# Design review of a nanobody against Cas2

The target was the bacterial CRISPR-associated endoribonuclease Cas2.

Target sequence: MDLLVAYDVETVTPEGQRRLRRVARICEAYGHRVQESVFVVVCRETDKVRFVAALQEVIDPTQDSVRIYRLPAYALNDVEHLGKSRPVDPRGALVI

Starting nanobody, numbered sequentially along the chain: QLQLVESGGGLVQAGGSMRLSCAASGTFDILSMGWHRQAPGKQRELVAKIGNGRAFYDDSVKGRFTISRDNTKNTVYLQMNSLKVEDTAVYYCAAILFSDALDRYWGQGTQVTVSS

Predicted structure:
């Protein structure tokens, strides 16, 4: 299955910044960054269960949000790119 | 505990090819494997990674490098073609387990040197 994962982690506090790094680290383990806070994940159903469980352990549900969209089979091959063609790097580069 | 054993590094002329291998010891359920590199004075950077069938590449190596994984041997390979002097670095194998996606396991590194 193909997933689009978008997150918004509260980062005002050091604790929020730590949660952001942990969310990104889990998303990088399961998938590939396509925008600063957006990942694509290609996985089996059992992998998704583990992925969701891992994210639930690190987010603060009162301050953070994670959206996981299940895409139809062709969606990742039918992407229109505008602007910068480089992927987002955690060190500041956009990866696409 | 998981151990990663790299092989295949060395000296090669620019335009040449080289294949790196990394075998994971034990019976671990591995989420992903990949290669990172660190050139002198630079930060370690991702080169390529592969999970369950999809490979991802840094733009600097796309079209020249190919990552592949043999799940029956828990081994990852990096085929490096059209090597450039700027590919010179220590190459580290990395693995991530399903049991803890926050941890990374690293090999000892293998030197790749590309001479002009």

All structures and binding outcomes were computed by a structure prediction model rather than measured.

## Step 1: Glutamine in place of Leu31

Glutamine replaced Leu31 in the nanobody's CDR1, which had rested against target Ala29 and Tyr30. Against Cas2, this form was predicted to perform far worse than the starting design. It could not be placed reliably, so the contacts offered no explanation, though a polar amide may suit this hydrophobic patch poorly.

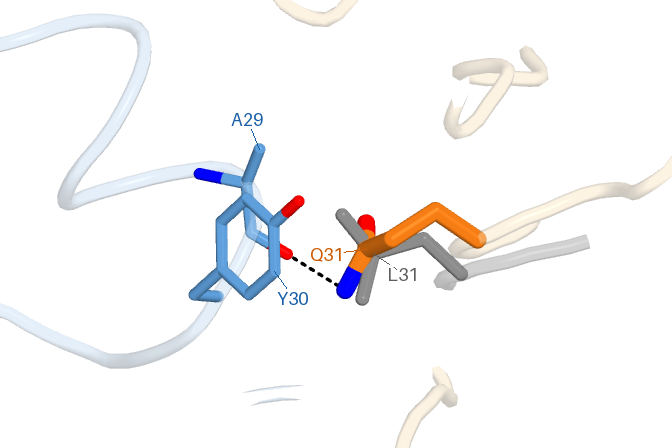
Glutamine (orange, new) in place of Leu31 (gray, old), with target Ala29 and Tyr30 in blue. Each close-up shows one of several predicted models, with close polar atoms joined by dashes; only those that persist from model to model count as bonds in the text.

## Step 2: Proline in place of Ala101

Proline replaced CDR3's Ala101, which had grazed target Arg25, Ile26, Ala29 and Tyr30. With the starting design as the baseline, the change raised predicted affinity and was carried forward. Proline kept those light contacts and added one with target Ala54. Its ring may have stiffened the loop in a useful shape.

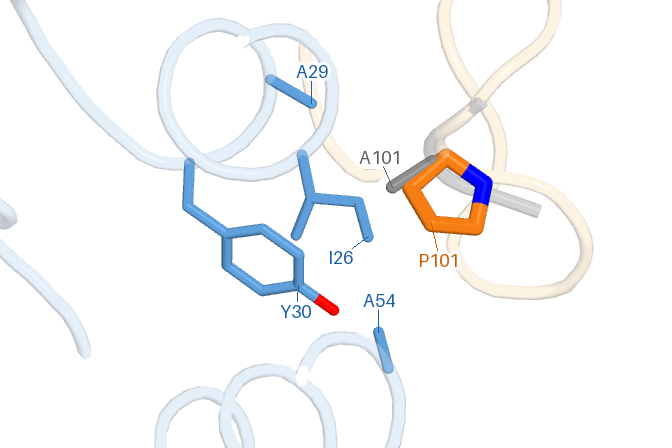
Proline in place of Ala101, with target Ile26, Ala29, Tyr30 and Ala54.

## Step 3: Methionine in place of Leu31, glutamate in place of Asn52

Methionine replaced Leu31 over target Ala29 and Tyr30, and glutamate replaced CDR2's Asn52, which had brushed target Arg44 and Asp47. Recognition was predicted to deteriorate sharply. No dependable binding arrangement emerged, leaving the cause unresolved between the two changes.

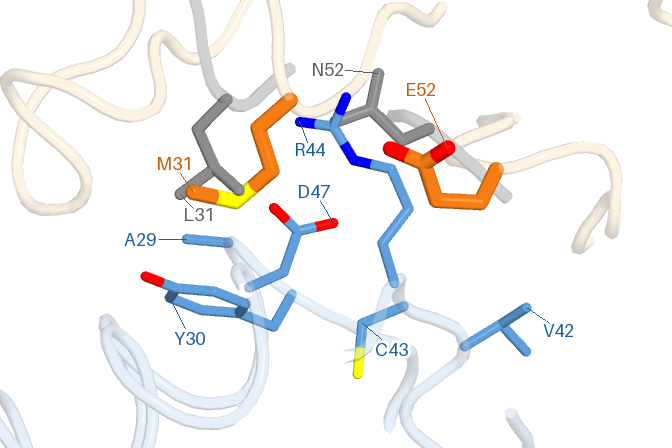
Methionine in place of Leu31 and glutamate in place of Asn52, with target Ala29, Tyr30, Arg44 and Asp47.

## Step 4: Tyrosine in place of Phe56

CDR2's Phe56, which lay against target His32, became tyrosine. The modelled complex was about as tight as with the running best, so phenylalanine stayed. The nanobody shifted but the ring still met His32, suggesting that the hydroxyl added little.

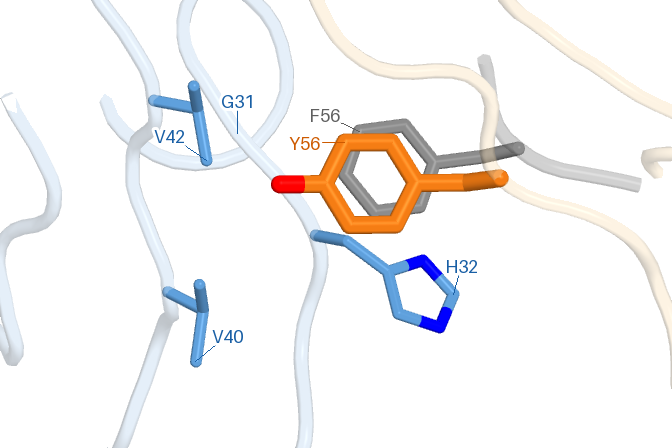
Tyrosine in place of Phe56, with target Gly31, His32, Val40 and Val42.

## Step 5: Glutamine in place of Asn52, arginine in place of Phe98

Glutamine replaced Asn52 near target Arg44 and Asp47, and arginine replaced CDR3's Phe98, which had contacted target Tyr30, Asp47 and Arg50. The pair seemed binding-neutral in the prediction and was set aside.

In a shifted complex, Gln52 met target Cys43, and Arg98 formed a salt bridge with target Asp47, close to the positive Arg44 and Arg50. Nanobody Lys49 gained contact with target His32, while nanobody Asp29 lost its salt bridge to Arg50. Gains and losses may have cancelled.

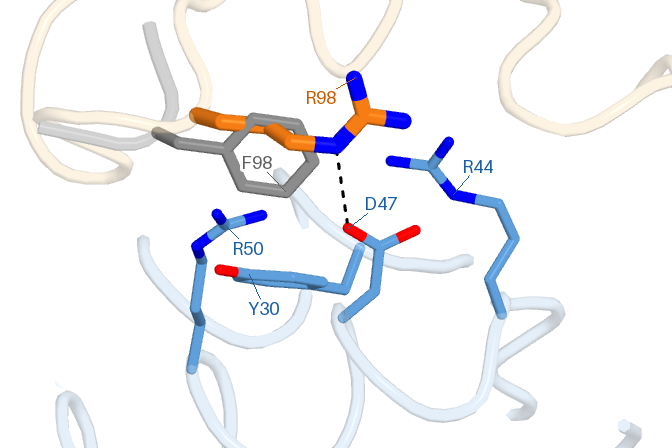
Arginine in place of Phe98, with target Tyr30, Arg44, Asp47 and Arg50.

## Step 6: Tryptophan in place of Arg54, arginine in place of Phe98

Tryptophan replaced CDR2's Arg54, which had leaned on target Val42, and arginine again replaced Phe98 beside target Tyr30, Asp47 and Arg50. This form was predicted to outperform the running best, and both changes were carried forward.

The nanobody moved, and Trp54 covered target Tyr30, Gly31 and Val42, hydrogen-bonding to the Tyr30 and Val42 backbones. Nanobody Ser32 gained a hydrogen bond to the backbone of target Ala29. As in step 5, Arg98 paired with Asp47, Lys49 reached His32 and Asp29 lost its salt bridge. The broad indole plausibly suited this patch, but neither change was tried alone.

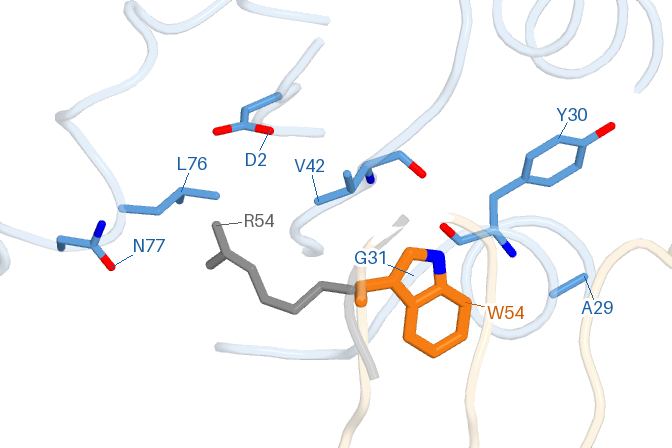
Tryptophan in place of Arg54, with target Ala29, Tyr30, Gly31 and Val42.

## Step 7: Valine in place of Gly51

Valine replaced CDR2's Gly51, which had no lasting target contact. Predicted affinity stayed near baseline, and glycine was retained. As the nanobody shifted, Val51 met target Tyr30 and Asn52 hydrogen-bonded to target Asp47. These gains were perhaps offset by Trp54 leaving target Tyr30 and Gly31 and by Ser32 losing its hydrogen bond.

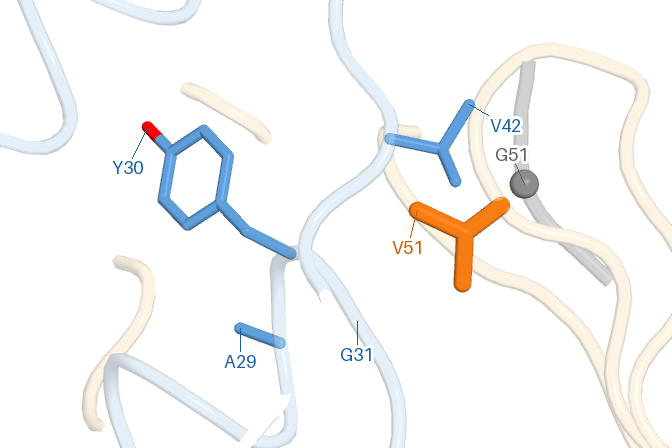
Valine in place of Gly51, with target Ala29, Tyr30, Gly31 and Val42.

## Step 8: Arginine in place of Asn52, tyrosine in place of Trp54

Arginine replaced Asn52, which had skimmed target Val42 and Arg44, and tyrosine replaced Trp54 over target Tyr30, Gly31 and Val42. Recognition was expected to deteriorate. In the repositioned complex, Tyr54 made only glancing contacts, without tryptophan's hydrogen bonds, and Arg52 pressed against target Arg44. Lost packing, charge repulsion or both could have been responsible.

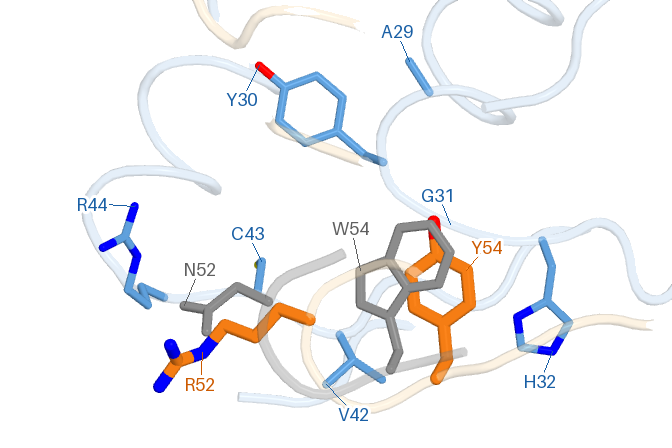
Arginine in place of Asn52 and tyrosine in place of Trp54, with target Tyr30, Gly31, Val42 and Arg44.

## Step 9: Threonine in place of Ser32

Threonine replaced CDR1's Ser32, which had hydrogen-bonded to the backbone of target Ala29. The complex was predicted to be tighter, and this design became the running best. The same bond persisted, so the contacts did not explain the gain. Threonine's branching may have steadied the hydroxyl.

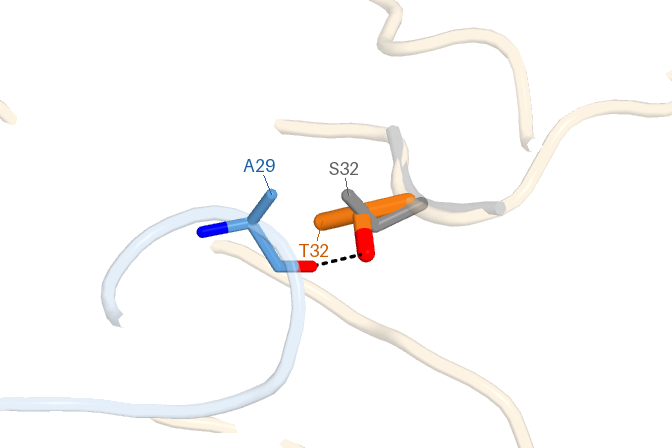
Threonine in place of Ser32, with target Ala29.

## Step 10: Histidine in place of Leu31, tyrosine in place of Ala55

Histidine replaced Leu31 on target Ala29 and Tyr30, and tyrosine replaced CDR2's Ala55, which had shared backbone hydrogen bonds with target Arg91 and Gly92. The pair seemed to hurt predicted binding badly. His31 kept only Tyr30, Tyr55 made no stable contact, and Lys49 left target His32. Step 1 made losing leucine a plausible cause, though the changes were not separated.

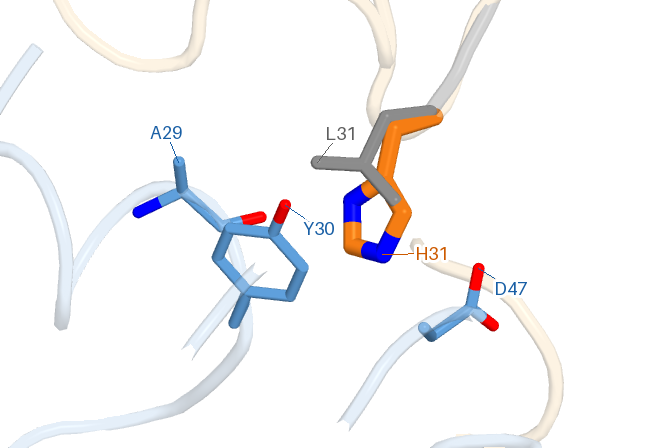
Histidine in place of Leu31, with target Ala29, Tyr30 and Asp47.

## Step 11: Histidine in place of Arg104

Histidine replaced CDR3's Arg104, which had lain against target Arg25 despite their like charges and hydrogen-bonded to its backbone. This form was predicted to perform far worse than the running best. Histidine kept the packing but lost the bond, which probably depended on arginine's reach.

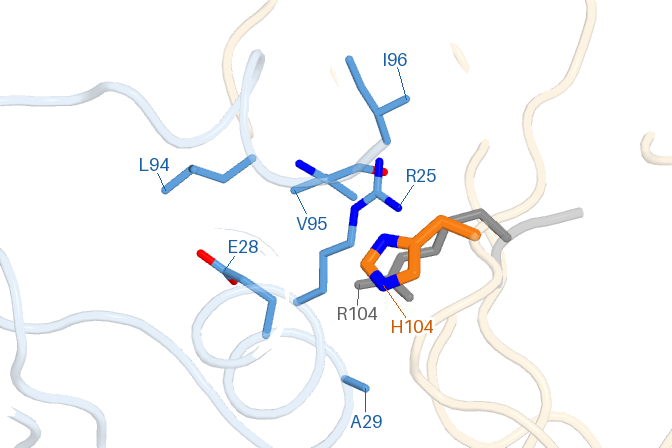
Histidine in place of Arg104, with target Arg25, Glu28 and Ala29.

## Step 12: Valine in place of Asn52, threonine in place of Ala55

Valine replaced Asn52, loosely touching target Val42 and Arg44, and threonine replaced Ala55, backbone-bonded to target Arg91 and Gly92. The pair kept computed affinity near baseline and was not adopted. Val52 settled against Arg44 while Thr55 disengaged. Either the backbone bonds mattered little or the new packing compensated.

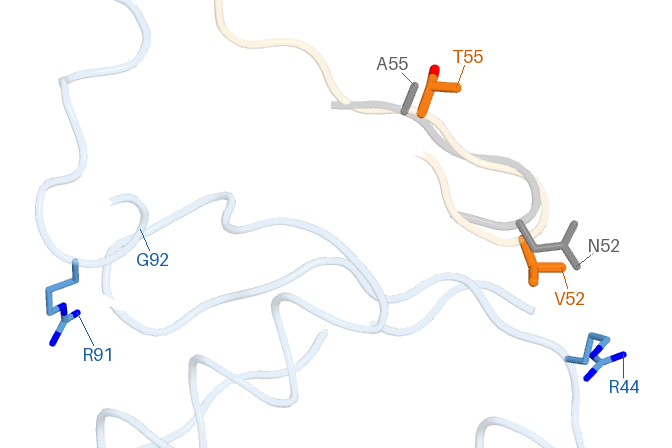
Valine in place of Asn52 and threonine in place of Ala55, with target Arg44, Arg91 and Gly92.

## Step 13: Glutamine in place of Lys49, aspartate in place of Arg98

Glutamine replaced CDR2's Lys49, which had formed a salt bridge with target Glu28, hydrogen-bonded to the Glu28 and Gly31 backbones and touched His32. Aspartate replaced Arg98, which had paired with target Asp47 and rested on Arg50. Modelled recognition deteriorated.

Gln49 kept only the Glu28 backbone bond, and Trp54 lost its bond to target Val42. A new salt bridge from Asp98 to Arg50 apparently could not cover the combined losses.

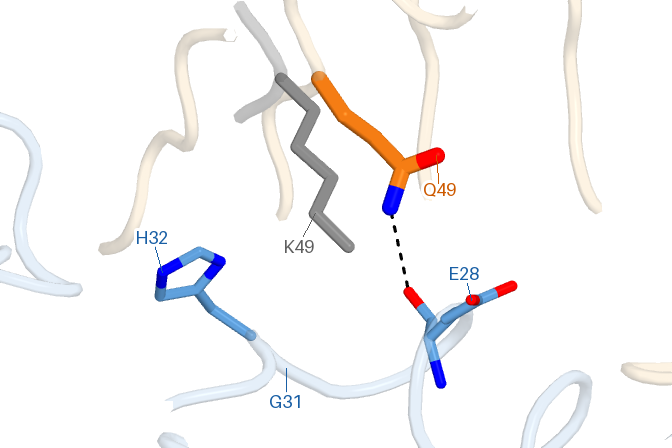
Glutamine in place of Lys49, with target Glu28, Gly31 and His32.

## Step 14: Arginine in place of Leu102

Arginine replaced CDR3's Leu102, which had nestled against Arg22, Arg25 and Ile26 on a target helix, its backbone hydrogen-bonded to Arg25. The predicted complex was far looser than with the running best. The bond and the Ile26 contact survived, but packing on both target arginines disappeared, and the new charge probably repelled Arg22.

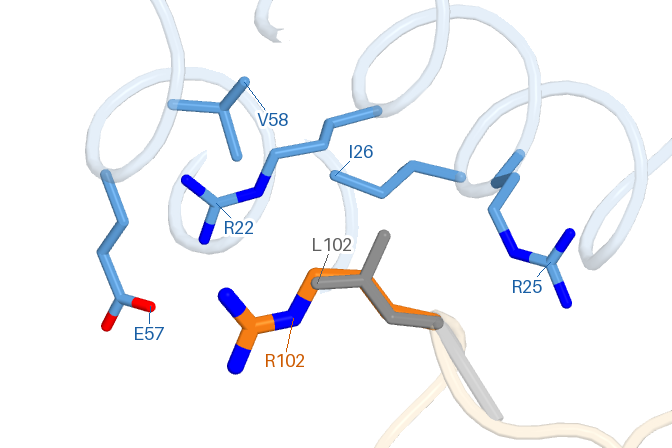
Arginine in place of Leu102, with target Arg22, Arg25 and Ile26.

## Step 15: Asparagine in place of Gly53

Asparagine replaced CDR2's Gly53, which had faintly contacted target Val42 and Arg91. The change seemed binding-neutral in the model and was left out. Asparagine only brushed Val42, consistent with a peripheral position.

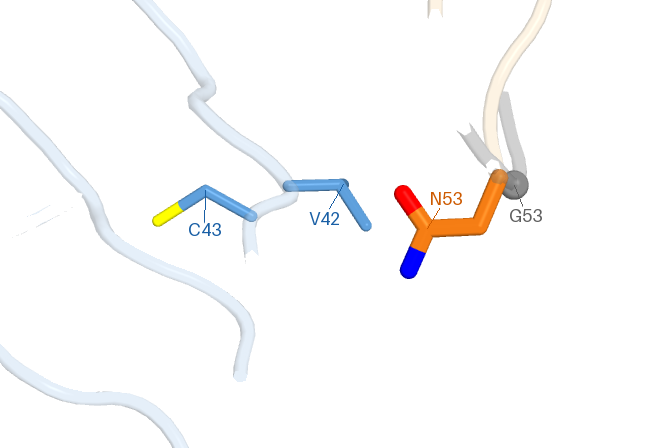
Asparagine in place of Gly53, with target Val42 and Cys43.

## Step 16: Valine in place of Thr32, glycine in place of Arg104

Valine replaced Thr32 and glycine replaced Arg104, residues that had hydrogen-bonded to the backbones of target Ala29 and Arg25, respectively. This form was predicted to fare far worse than the running best.

Both bonds vanished and the nanobody shifted. Val32 met target Ala29 and Ile96, Gly104 had no steady partner, and Lys49 and Pro101 lost their packing on target His32 and Tyr30. Step 11 suggested that removing arginine could suffice, leaving valine's effect unknown.

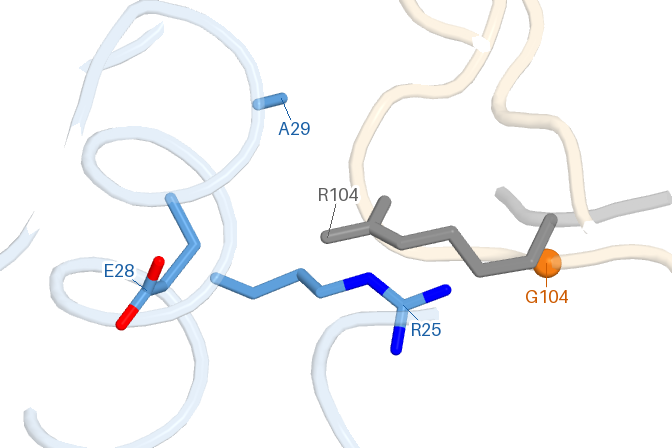
Glycine in place of Arg104, with target Arg25, Glu28 and Ala29.

## Step 17: Glycine in place of Ala55, phenylalanine in place of Tyr57

In CDR2, glycine replaced Ala55, the backbone partner of target Arg91 and Gly92, and phenylalanine replaced Tyr57, which had grazed target Ala93. Predicted affinity remained near baseline, and neither change was kept. The nanobody moved and both positions lost steady contact, suggesting that this target loop contributed little.

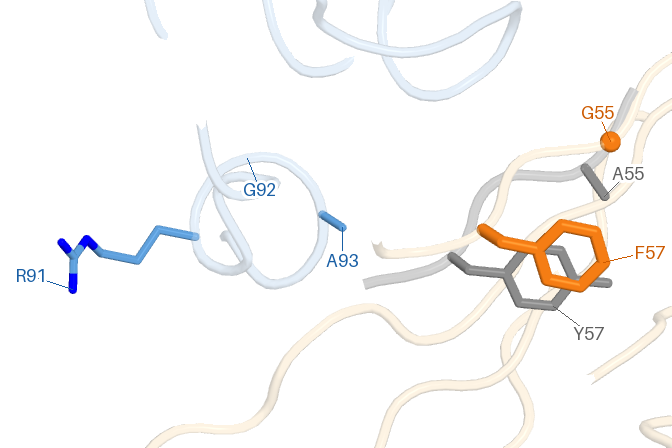
Glycine in place of Ala55 and phenylalanine in place of Tyr57, with target Arg91, Gly92 and Ala93.

## The resulting design

The overall best came from step 9 and carried Thr32, Trp54, Arg98 and Pro101. It was predicted to bind far better than the start, with moderate confidence in the modelled interface.

Final sequence: QLQLVESGGGLVQAGGSMRLSCAASGTFDILTMGWHRQAPGKQRELVAKIGNGWAFYDDSVKGRFTISRDNTKNTVYLQMNSLKVEDTAVYYCAAILRSDPLDRYWGQGTQVTVSS

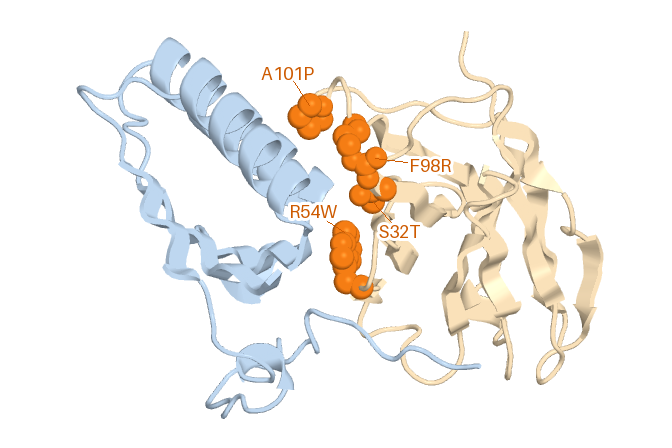
The final complex, with Cas2 pale blue, the nanobody pale orange and the changed side chains as orange spheres.

## What Cas2 wanted from a binder

The predictions favored a grip on the target stretch from Arg22 to His32. On the nanobody, this meant leucine at 31 and 102 for nonpolar packing, arginine at 104 to reach target Arg25's backbone, threonine at 32 to bond with target Ala29, and proline at 101. Paired changes gave less direct support for tryptophan at 54 over target Tyr30 and Val42, lysine at 49 beside target Glu28, and arginine at 98 beside target Asp47.

Nanobody positions 51, 53, 56 and 57 tolerated the changes tried without predicted gain, as did 52 and 55 in some combinations. The predictions argued against polar replacements for Leu31, shorter side chains at 104 and positive charge at 102, and more tentatively against arginine at 52 facing target Arg44.